Researcher: The target is cytochrome c from Nitratiruptor: MQIEMQKFAAGMELMQKGILYNCKECLDDGADRILKNIKVLEKVDVKHFLPESQKYAYKFAQKTAKLIEMYAKDAKEAFAKGNMEDVMNDHAQLLRQCNSCHMRIRGW

The starting binder is a nanobody, numbered sequentially: DVQLQASGGGSVQAGGSLRLSCVASQNISSSNVMGWYRQVPGSQRERVALIFKDVSSYAGSVEGRFTISRDNAKNSIYLQMNNLKPEDSAVYYCRAYISEYYWGQGTQVTVSS

Folding the sequences together gives this model.
């Protein structure tokens, strides 16, 4: 769990560098790391990290993972087309989703 | 290559409802990220809603009032707009990423007080 959050943070930093330096490779690499990591979390039994009695929290975690996937995919597409406003919005939403998940799961 | 045809705009009084439709000329799937944007003259186009698989997100100014939905069998997405306000007046555009990035032609929404 903690290592997976560190991988999210590294992806977010690379995406930020992509935005600040107009670096497509940086943005794509950052987004791809996030996408790979979220697919791992989708395969890992998320309820393993949550008490059985917290089914709402399990559904929240699943929704959050799908939103992260959506924003990361959209950021790559938007960057490729030069739509930097959408890239910045997607990056901000990724940070929001990561922070919400971290606060719920704890340790951040 | 891919055409997106938006429709359903019009004039309505504040508090009213409209439903926008956007039909794609190619098949769409849940793995496509699609959305609605709006623009008033002199401003940048702003994101209103996105949909991907069974999740959606909204701009704060429309959350609770607007609902984006998808019907893959009809190659369509929709925007149900309830409790409309004058500040919702804009040209609304649909957007899809299928194999490339596509925009629809806009449809005008005018909300009078």
């Amino acid at each position: 769990m903690q290592i997976e959050m560190q991988k999210f943070a590294a992806g977010m930093e690379l995406m930020q560098k992509g935005i600040l330096y107009n670096c497509k490779e940086c943005l794509d690499d950052g987004a791809d790391r996030i996408l790979k990591n979220i697919k791992v979390l989708e395969k890992v039994d998320v309820k393993h990290f949550l008490p059985e009695s917290q089914k709402y929290a399990y559904k929240f975690a699943q929704k959050t993972a799908k939103l992260i996937e959506m924003y990361a995919k959209d950021a790559k597409e938007a960057f490729a087309k030069g739509n930097m406003e959408d890239v910045m919005n997607d990056h901000a939403q990724l940070l929001r989703q990561c922070n919400s998940c971290h606060m719920r799961i704890r340790g951040w | 290559d891919v055409q997106l045809q938006a429709s359903g705009g019009g004039s309505v009084q504040a508090g009213g409802s409209l439903r926008l439709s956007c039909v794609a000329s190619q098949n769409i799937s849940s793995s496509n990220v699609m959305g609605w944007y709006r623009q008033v003259p002199g401003s940048q186009r702003e994101r209103v809603a996105l949909i991907f698989k069974d999740v959606s997100s909204y701009a704060g100014s429309v959350e609770g009032r607007f609902t984006i939905s998808r019907d893959n069998a009809k190659n369509s997405i929709y925007l149900q707009m309830n409790n409309l306000k004058p500040e919702d007046s804009a040209v609304y555009y649909c957007r899809a990423y299928i194999s490339e990035y596509y925009w629809g032609q806009g449809t005008q929404v005018t909300v009078s007080s």

Modeller: Every structure and binding effect here is computed, not measured.

Researcher: The first trial is V55W, in the binder's CDR2. Would that make a stronger or a weaker candidate?

Modeller: The starting design has no reliable placement on the target, so Val55 has no known contacts. The variant is predicted to be weaker. It doesn't settle either, so contacts can't say whether tryptophan's bulk is responsible.

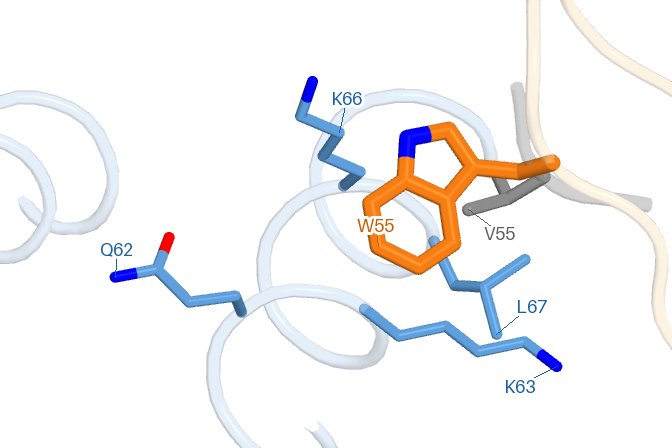
V55W near the target's Gln62, Lys63, Lys66 and Leu67, with the old side chain gray, the new one orange and target residues blue. Only one of the repeated predictions is pictured each time, with dashes for its possible hydrogen bonds; the text follows the consensus of the predictions, so the two can differ.

Researcher: Tyr97, in CDR3, also has no established partner. Does Y97H improve binding, or is it a liability?

Modeller: Neither; it's predicted to be about neutral. Exchanging one ring for another leaves the placement uncertain, and the starting design remains the parent sequence.

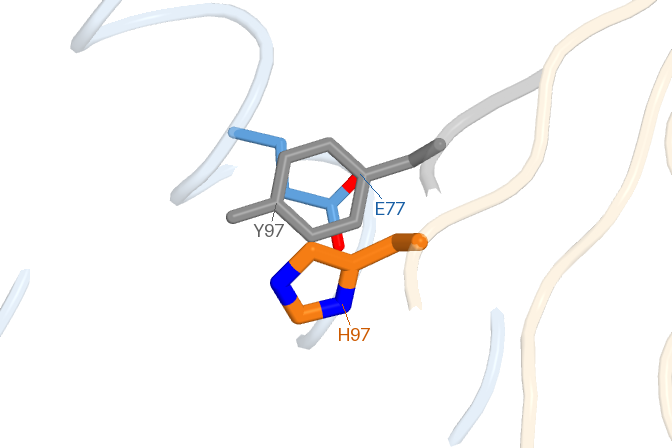
Y97H beside the target's Glu77.

Researcher: CDR3's Glu100 has no known contacts either. If E100S were built, would it beat the parent sequence?

Modeller: Probably not; it's expected to fall short. The swap removes a negative charge, but without a dependable pose I can't tie that to the result.

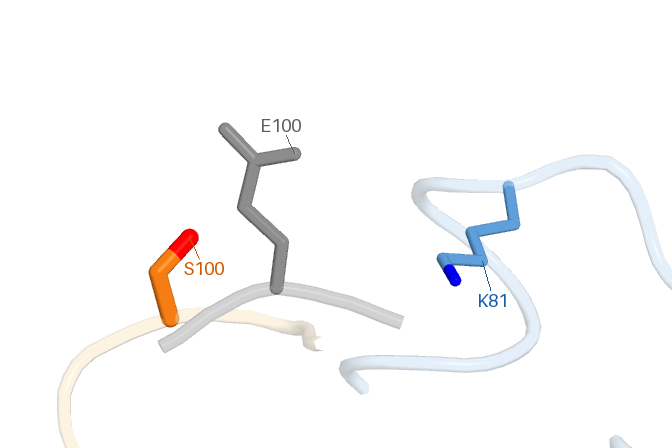
E100S beside the target's Lys81.

Researcher: Would Y101L, at another CDR3 residue with no defined partner, strengthen the grip?

Modeller: Yes, it strengthens predicted binding. The binder now takes a definite position, with Leu101 against the target's Lys81. Leucine may fit along the hydrocarbon stem of that lysine better than a broad ring does. This becomes the parent sequence.

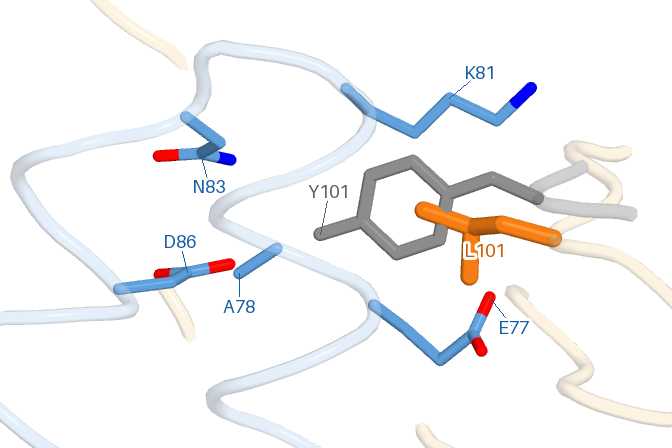
Y101L with the target's Glu77, Ala78, Lys81, Asn83 and Asp86.

Researcher: The binder's Tyr97 now rests against the target's Glu77. How should Y97R rank against the parent sequence?

Modeller: Below it, in the predictions, and the pose becomes uncertain. Arginine might seem a natural partner for glutamate, but the target's Lys73 and Lys81 are also nearby and may disfavor a long, positive side chain.

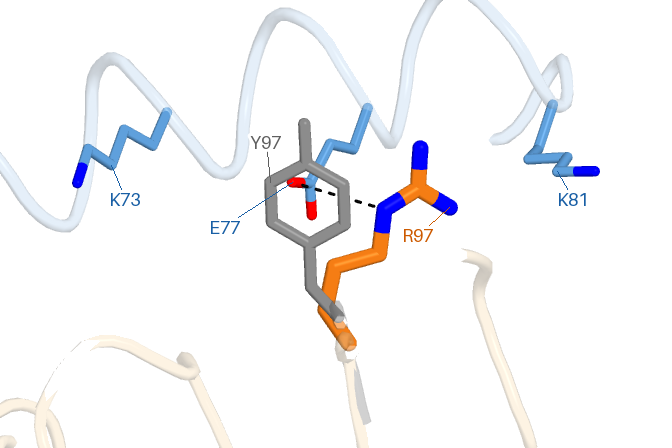
Y97R among the target's Lys73, Glu77 and Lys81.

Researcher: Ser56, in CDR2, only grazes the target's Leu67. Would S56I be stronger or weaker?

Modeller: Much weaker, the modelling suggests, with no settled binding position. So slight a contact doesn't explain that. Perhaps the bulkier, branched isoleucine disturbs the loop's shape.

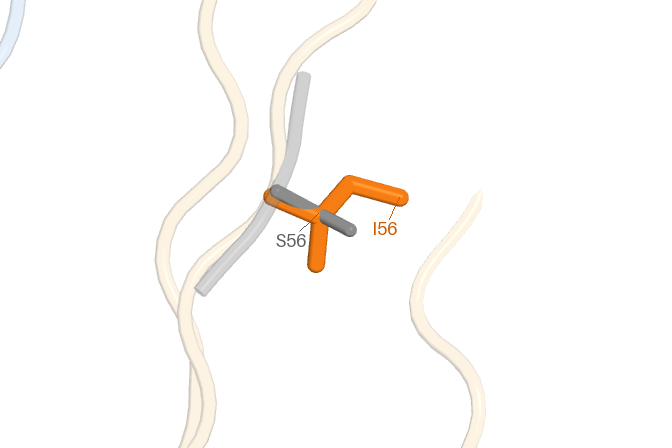
S56I, with no target residue close enough to be drawn.

Researcher: CDR3's Arg95 forms salt bridges with the target's Asp74 and Asp86. Is R95G an improvement or a liability?

Modeller: A large predicted liability, leaving no trustworthy pose. Glycine can supply neither the reach nor the positive charge, so pairing with those aspartates probably helps anchor the binder.

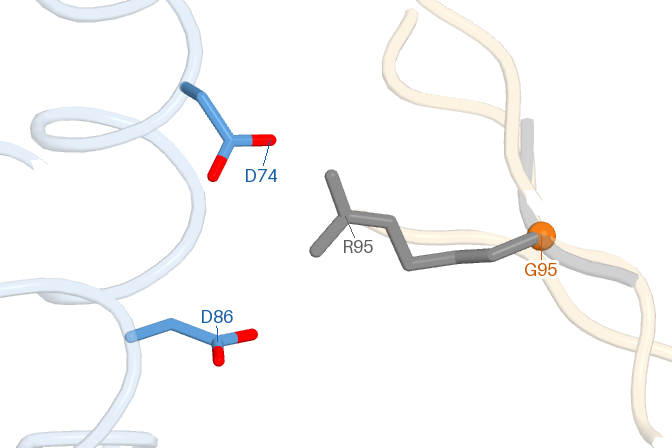
R95G laid onto the earlier design's pose, by the target's Asp74 and Asp86.

Researcher: Phe52, in CDR2, lies against the target's Glu69 and Met70. Would F52K beat the parent sequence?

Modeller: Probably not; it's computed to fall far short, and its placement is unresolved. Lysine could in principle pair with the glutamate, but it likely makes a poor substitute for a flat, nonpolar ring covering methionine.

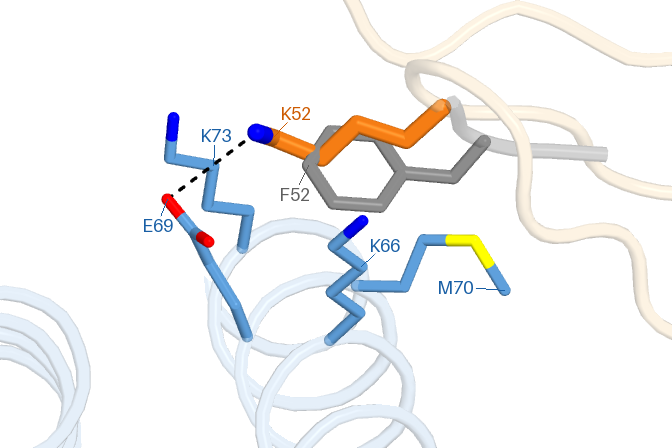
F52K with the target's Lys66, Glu69, Met70 and Lys73.

Researcher: Back to the binder's Tyr97, against the target's Glu77. Would Y97L tighten the grip?

Modeller: No, the predicted grip is far weaker, and no clear pose survives. Being nonpolar apparently isn't enough here. Leucine's shape may fit badly, though the contacts don't show how.

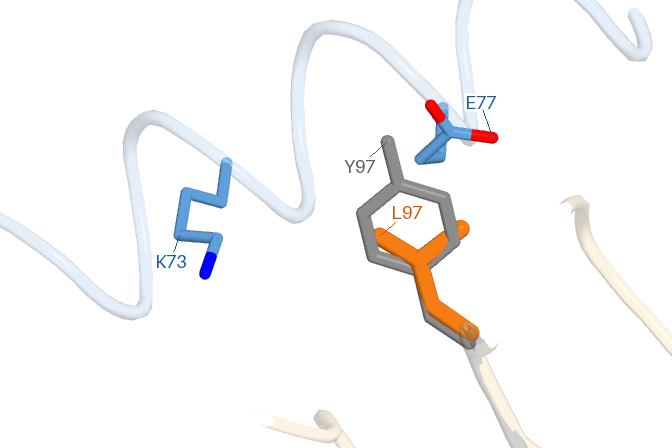
Y97L laid onto the earlier design's pose, near the target's Lys73 and Glu77.

Researcher: Ser99, in CDR3, makes no consistent contact with the target. Where should S99G rank?

Modeller: Above the parent sequence in predicted binding, so it's carried forward with Y101L. Gly99 makes no lasting contact either; the gains are elsewhere. The binder's Val33 meets the target's Asp74, its Tyr97 reaches Ala78, and its Glu100 forms a salt bridge with Lys81. Glycine allows backbone angles that other residues resist, which may let the loop seat better.

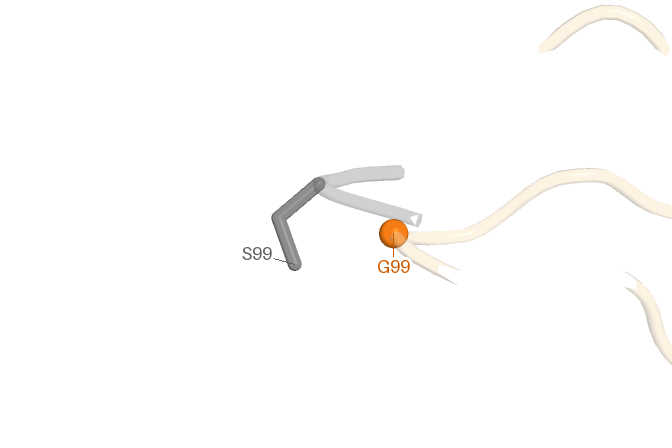
S99G, with no target residue near enough to be shown.

Researcher: CDR2's Leu50 sits against the target's Met70 and Tyr71. Would L50S make a stronger or a weaker candidate?

Modeller: Far weaker, by prediction, and the binder loses its defined position. Small, polar serine probably leaves that hydrophobic patch poorly covered.

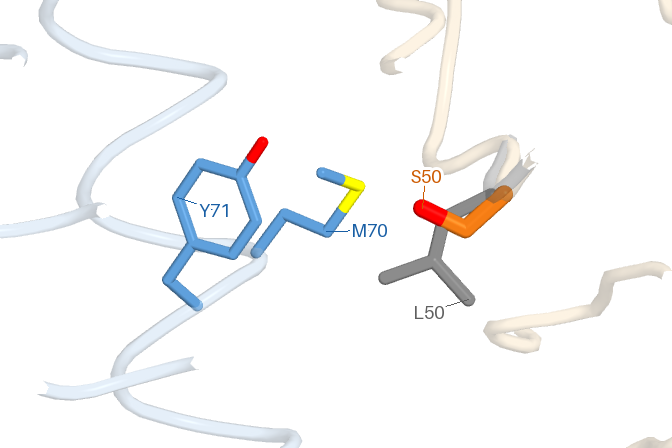
L50S laid onto the earlier design's pose, by the target's Met70 and Tyr71.

Researcher: Val33, in CDR1, touches the target's Met70 and Asp74. Does V33L help or hurt?

Modeller: It's expected to hurt badly, and no reliable pose emerges. Both residues are nonpolar, so size or shape is the likelier cause: leucine reaches farther and may crowd the target's helix.

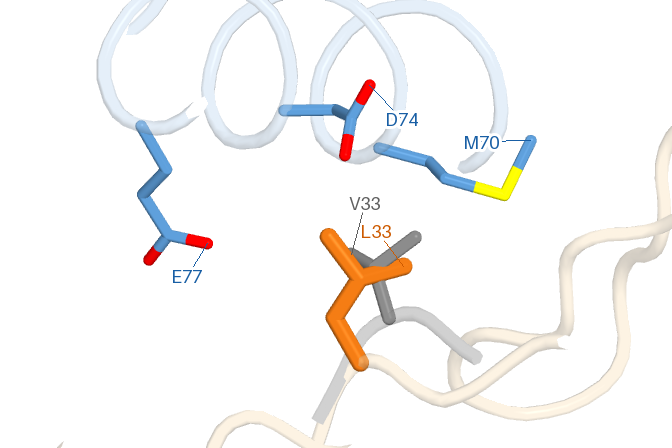
V33L with the target's Met70, Asp74 and Glu77.

Researcher: The binder's Phe52 now contacts the target's Lys73 as well as Glu69 and Met70. If built, would F52D outdo the parent sequence?

Modeller: Probably not; it's predicted to fall well short, with its placement in doubt. Both charges have now fared poorly here, which points to loss of the ring as the shared problem.

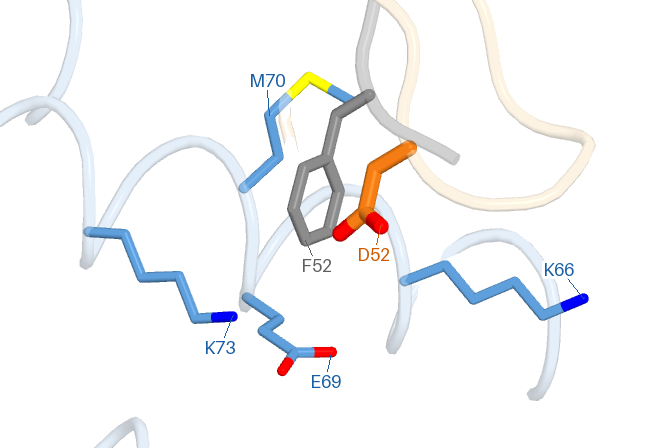
F52D among the target's Lys66, Glu69, Met70 and Lys73.

Researcher: Ile51, in CDR2, just brushes the target's Met70. Would I51R strengthen the hold?

Modeller: No, it greatly weakens the modelled hold, and the pose is unclear. That faint contact explains little. This isoleucine typically faces into a nanobody's core, so a charged replacement may unsettle the loop's support.

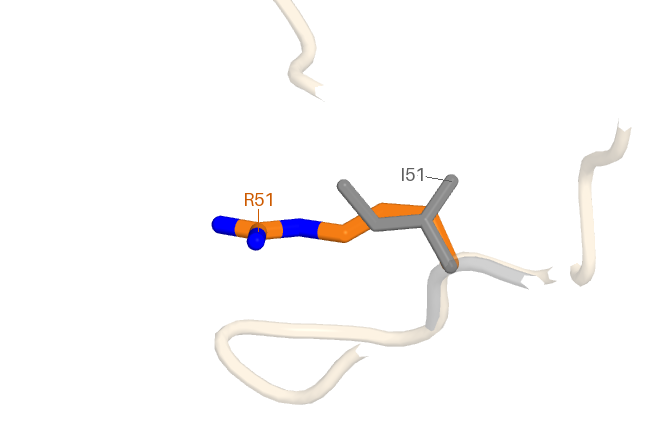
I51R, with no target residue within drawing range.

Researcher: CDR2's Asp54 nestles against the target's Lys66 and forms a salt bridge with it. How should D54Q rank?

Modeller: Far below the parent sequence in computed binding, without a dependable pose. Glutamine can hydrogen-bond, but it's longer and neutral, so losing the charge pair is a plausible cause.

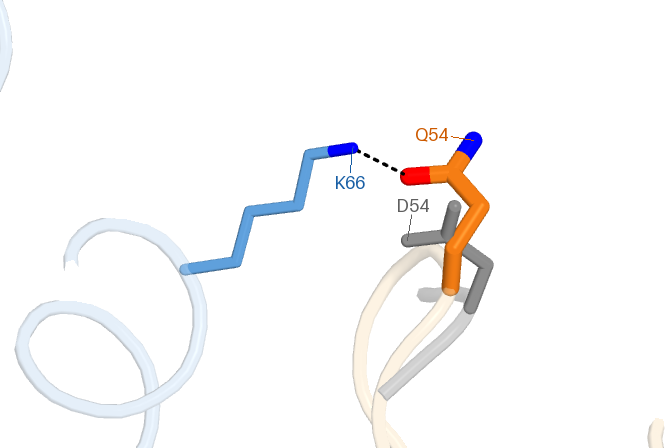
D54Q beside the target's Lys66.

Researcher: Ser57, in CDR2, hydrogen-bonds to the target's Tyr71. Would S57D be stronger or weaker?

Modeller: Much weaker, the predictions say. Yet Asp57 keeps the hydrogen bond and also presses against Tyr71, so the contacts don't account for the drop. The extra size, or the cost of burying a charge, might.

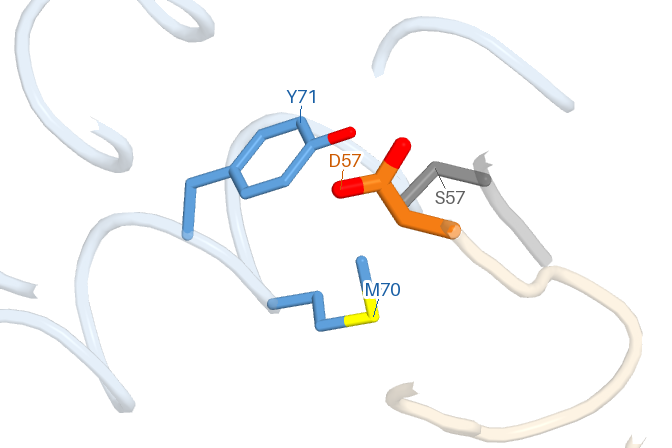
S57D with the target's Met70 and Tyr71.

Researcher: And S57T, replacing the same partner of the target's Tyr71: improvement or liability?

Modeller: A major predicted liability, with no settled pose. Threonine keeps the hydroxyl and adds only a methyl group. Together with the aspartate result, that suggests little room for anything larger than serine.

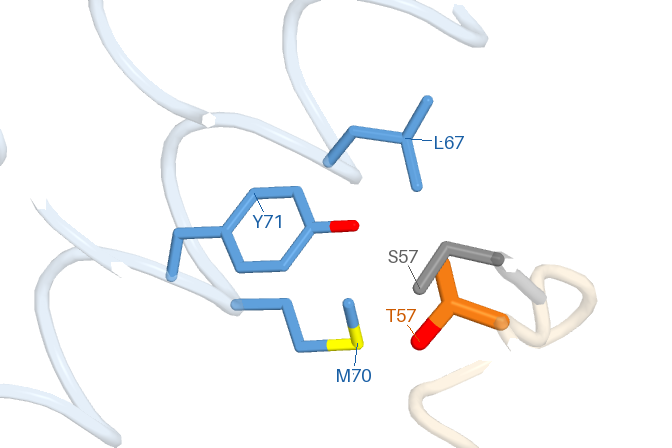
S57T near the target's Leu67, Met70 and Tyr71.

Researcher: The binder's Tyr97 currently lies along the target's Glu77, Ala78 and Lys81. Would Y97V beat the parent sequence?

Modeller: Most likely, yes, by a large predicted margin, and it becomes the parent sequence. Val97 touches only Glu77, but the binder's Leu101 gains the target's Glu77 and Ala78. The binder's Phe52 also reaches Lys66, while its Leu50 loses Tyr71.

Short valine, branched next to the backbone, may steady the loop and leave room for Leu101. Histidine, arginine and leucine all lack that shape, though they were tried before S99G, so the comparison is imperfect.

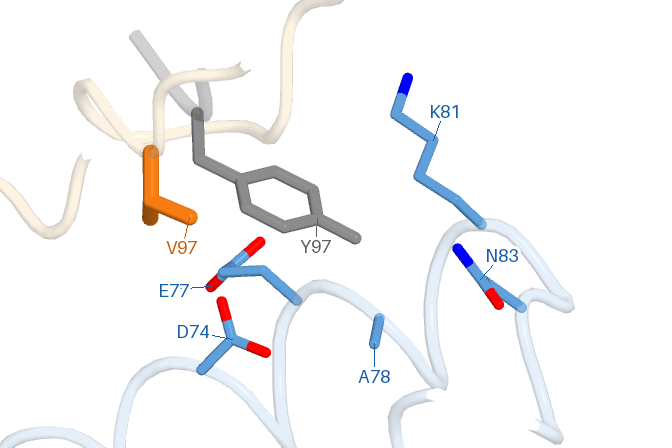
Y97V with the target's Asp74, Glu77, Ala78, Lys81 and Asn83.

Researcher: In this parent sequence, the binder's Phe52 contacts the target's Lys66, Glu69, Met70 and Lys73. Would F52D strengthen the grip here?

Modeller: No, the predicted grip again weakens sharply, and the pose becomes unreliable. Neither nearby lysine nor the changed CDR3 seems to make up for the missing ring.

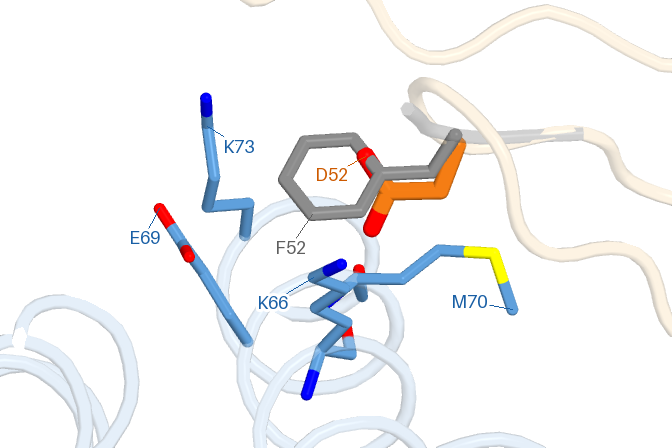
F52D laid onto the earlier design's pose, by the target's Lys66, Glu69, Met70 and Lys73.

Researcher: Which design comes out best overall?

Modeller: Y97V+S99G+Y101L, which has a confidently modelled interface and is predicted to bind far better than the start: DVQLQASGGGSVQAGGSLRLSCVASQNISSSNVMGWYRQVPGSQRERVALIFKDVSSYAGSVEGRFTISRDNAKNSIYLQMNNLKPEDSAVYYCRAVIGELYWGQGTQVTVSS

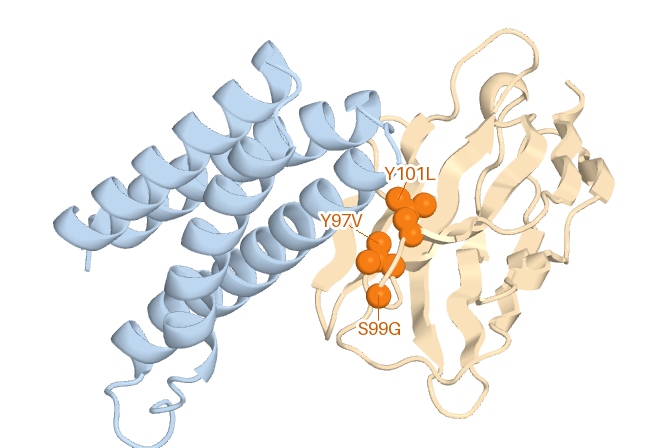
The final complex, with the target pale blue, the binder pale orange and side chains that differ from the start as orange spheres.

Researcher: So what does this target want from a binder?

Modeller: The predictions favor nonpolar cover for the target's Met70, on a mostly helical surface, with matched charges around it. The binder's Val33, Leu50 and aromatic Phe52 supply that cover. Its Val55 lies against the target's Lys63, Lys66 and Leu67, and its small Ser57 hydrogen-bonds to Tyr71.

For charge, they favor the binder's Arg95 facing the target's Asp74 and Asp86, its Asp54 facing Lys66, and its Glu100 facing Lys81. Other modelled contacts go untested by swaps: the binder's framework Arg47 pairs with the target's Asp74, Asp86 and Asp90, its Lys53 with Glu42 and Glu69, and its Tyr37 hydrogen-bonds to Asp86.

In CDR3, they favor compact Val97 against the target's Glu77, flexible Gly99, and Leu101 across the target's Glu77, Ala78 and Lys81. They disfavor removing the binder's paired charges, putting polar or charged residues at its positions 50 to 52, adding bulk at 33 or 55 to 57, and using leucine or arginine at 97.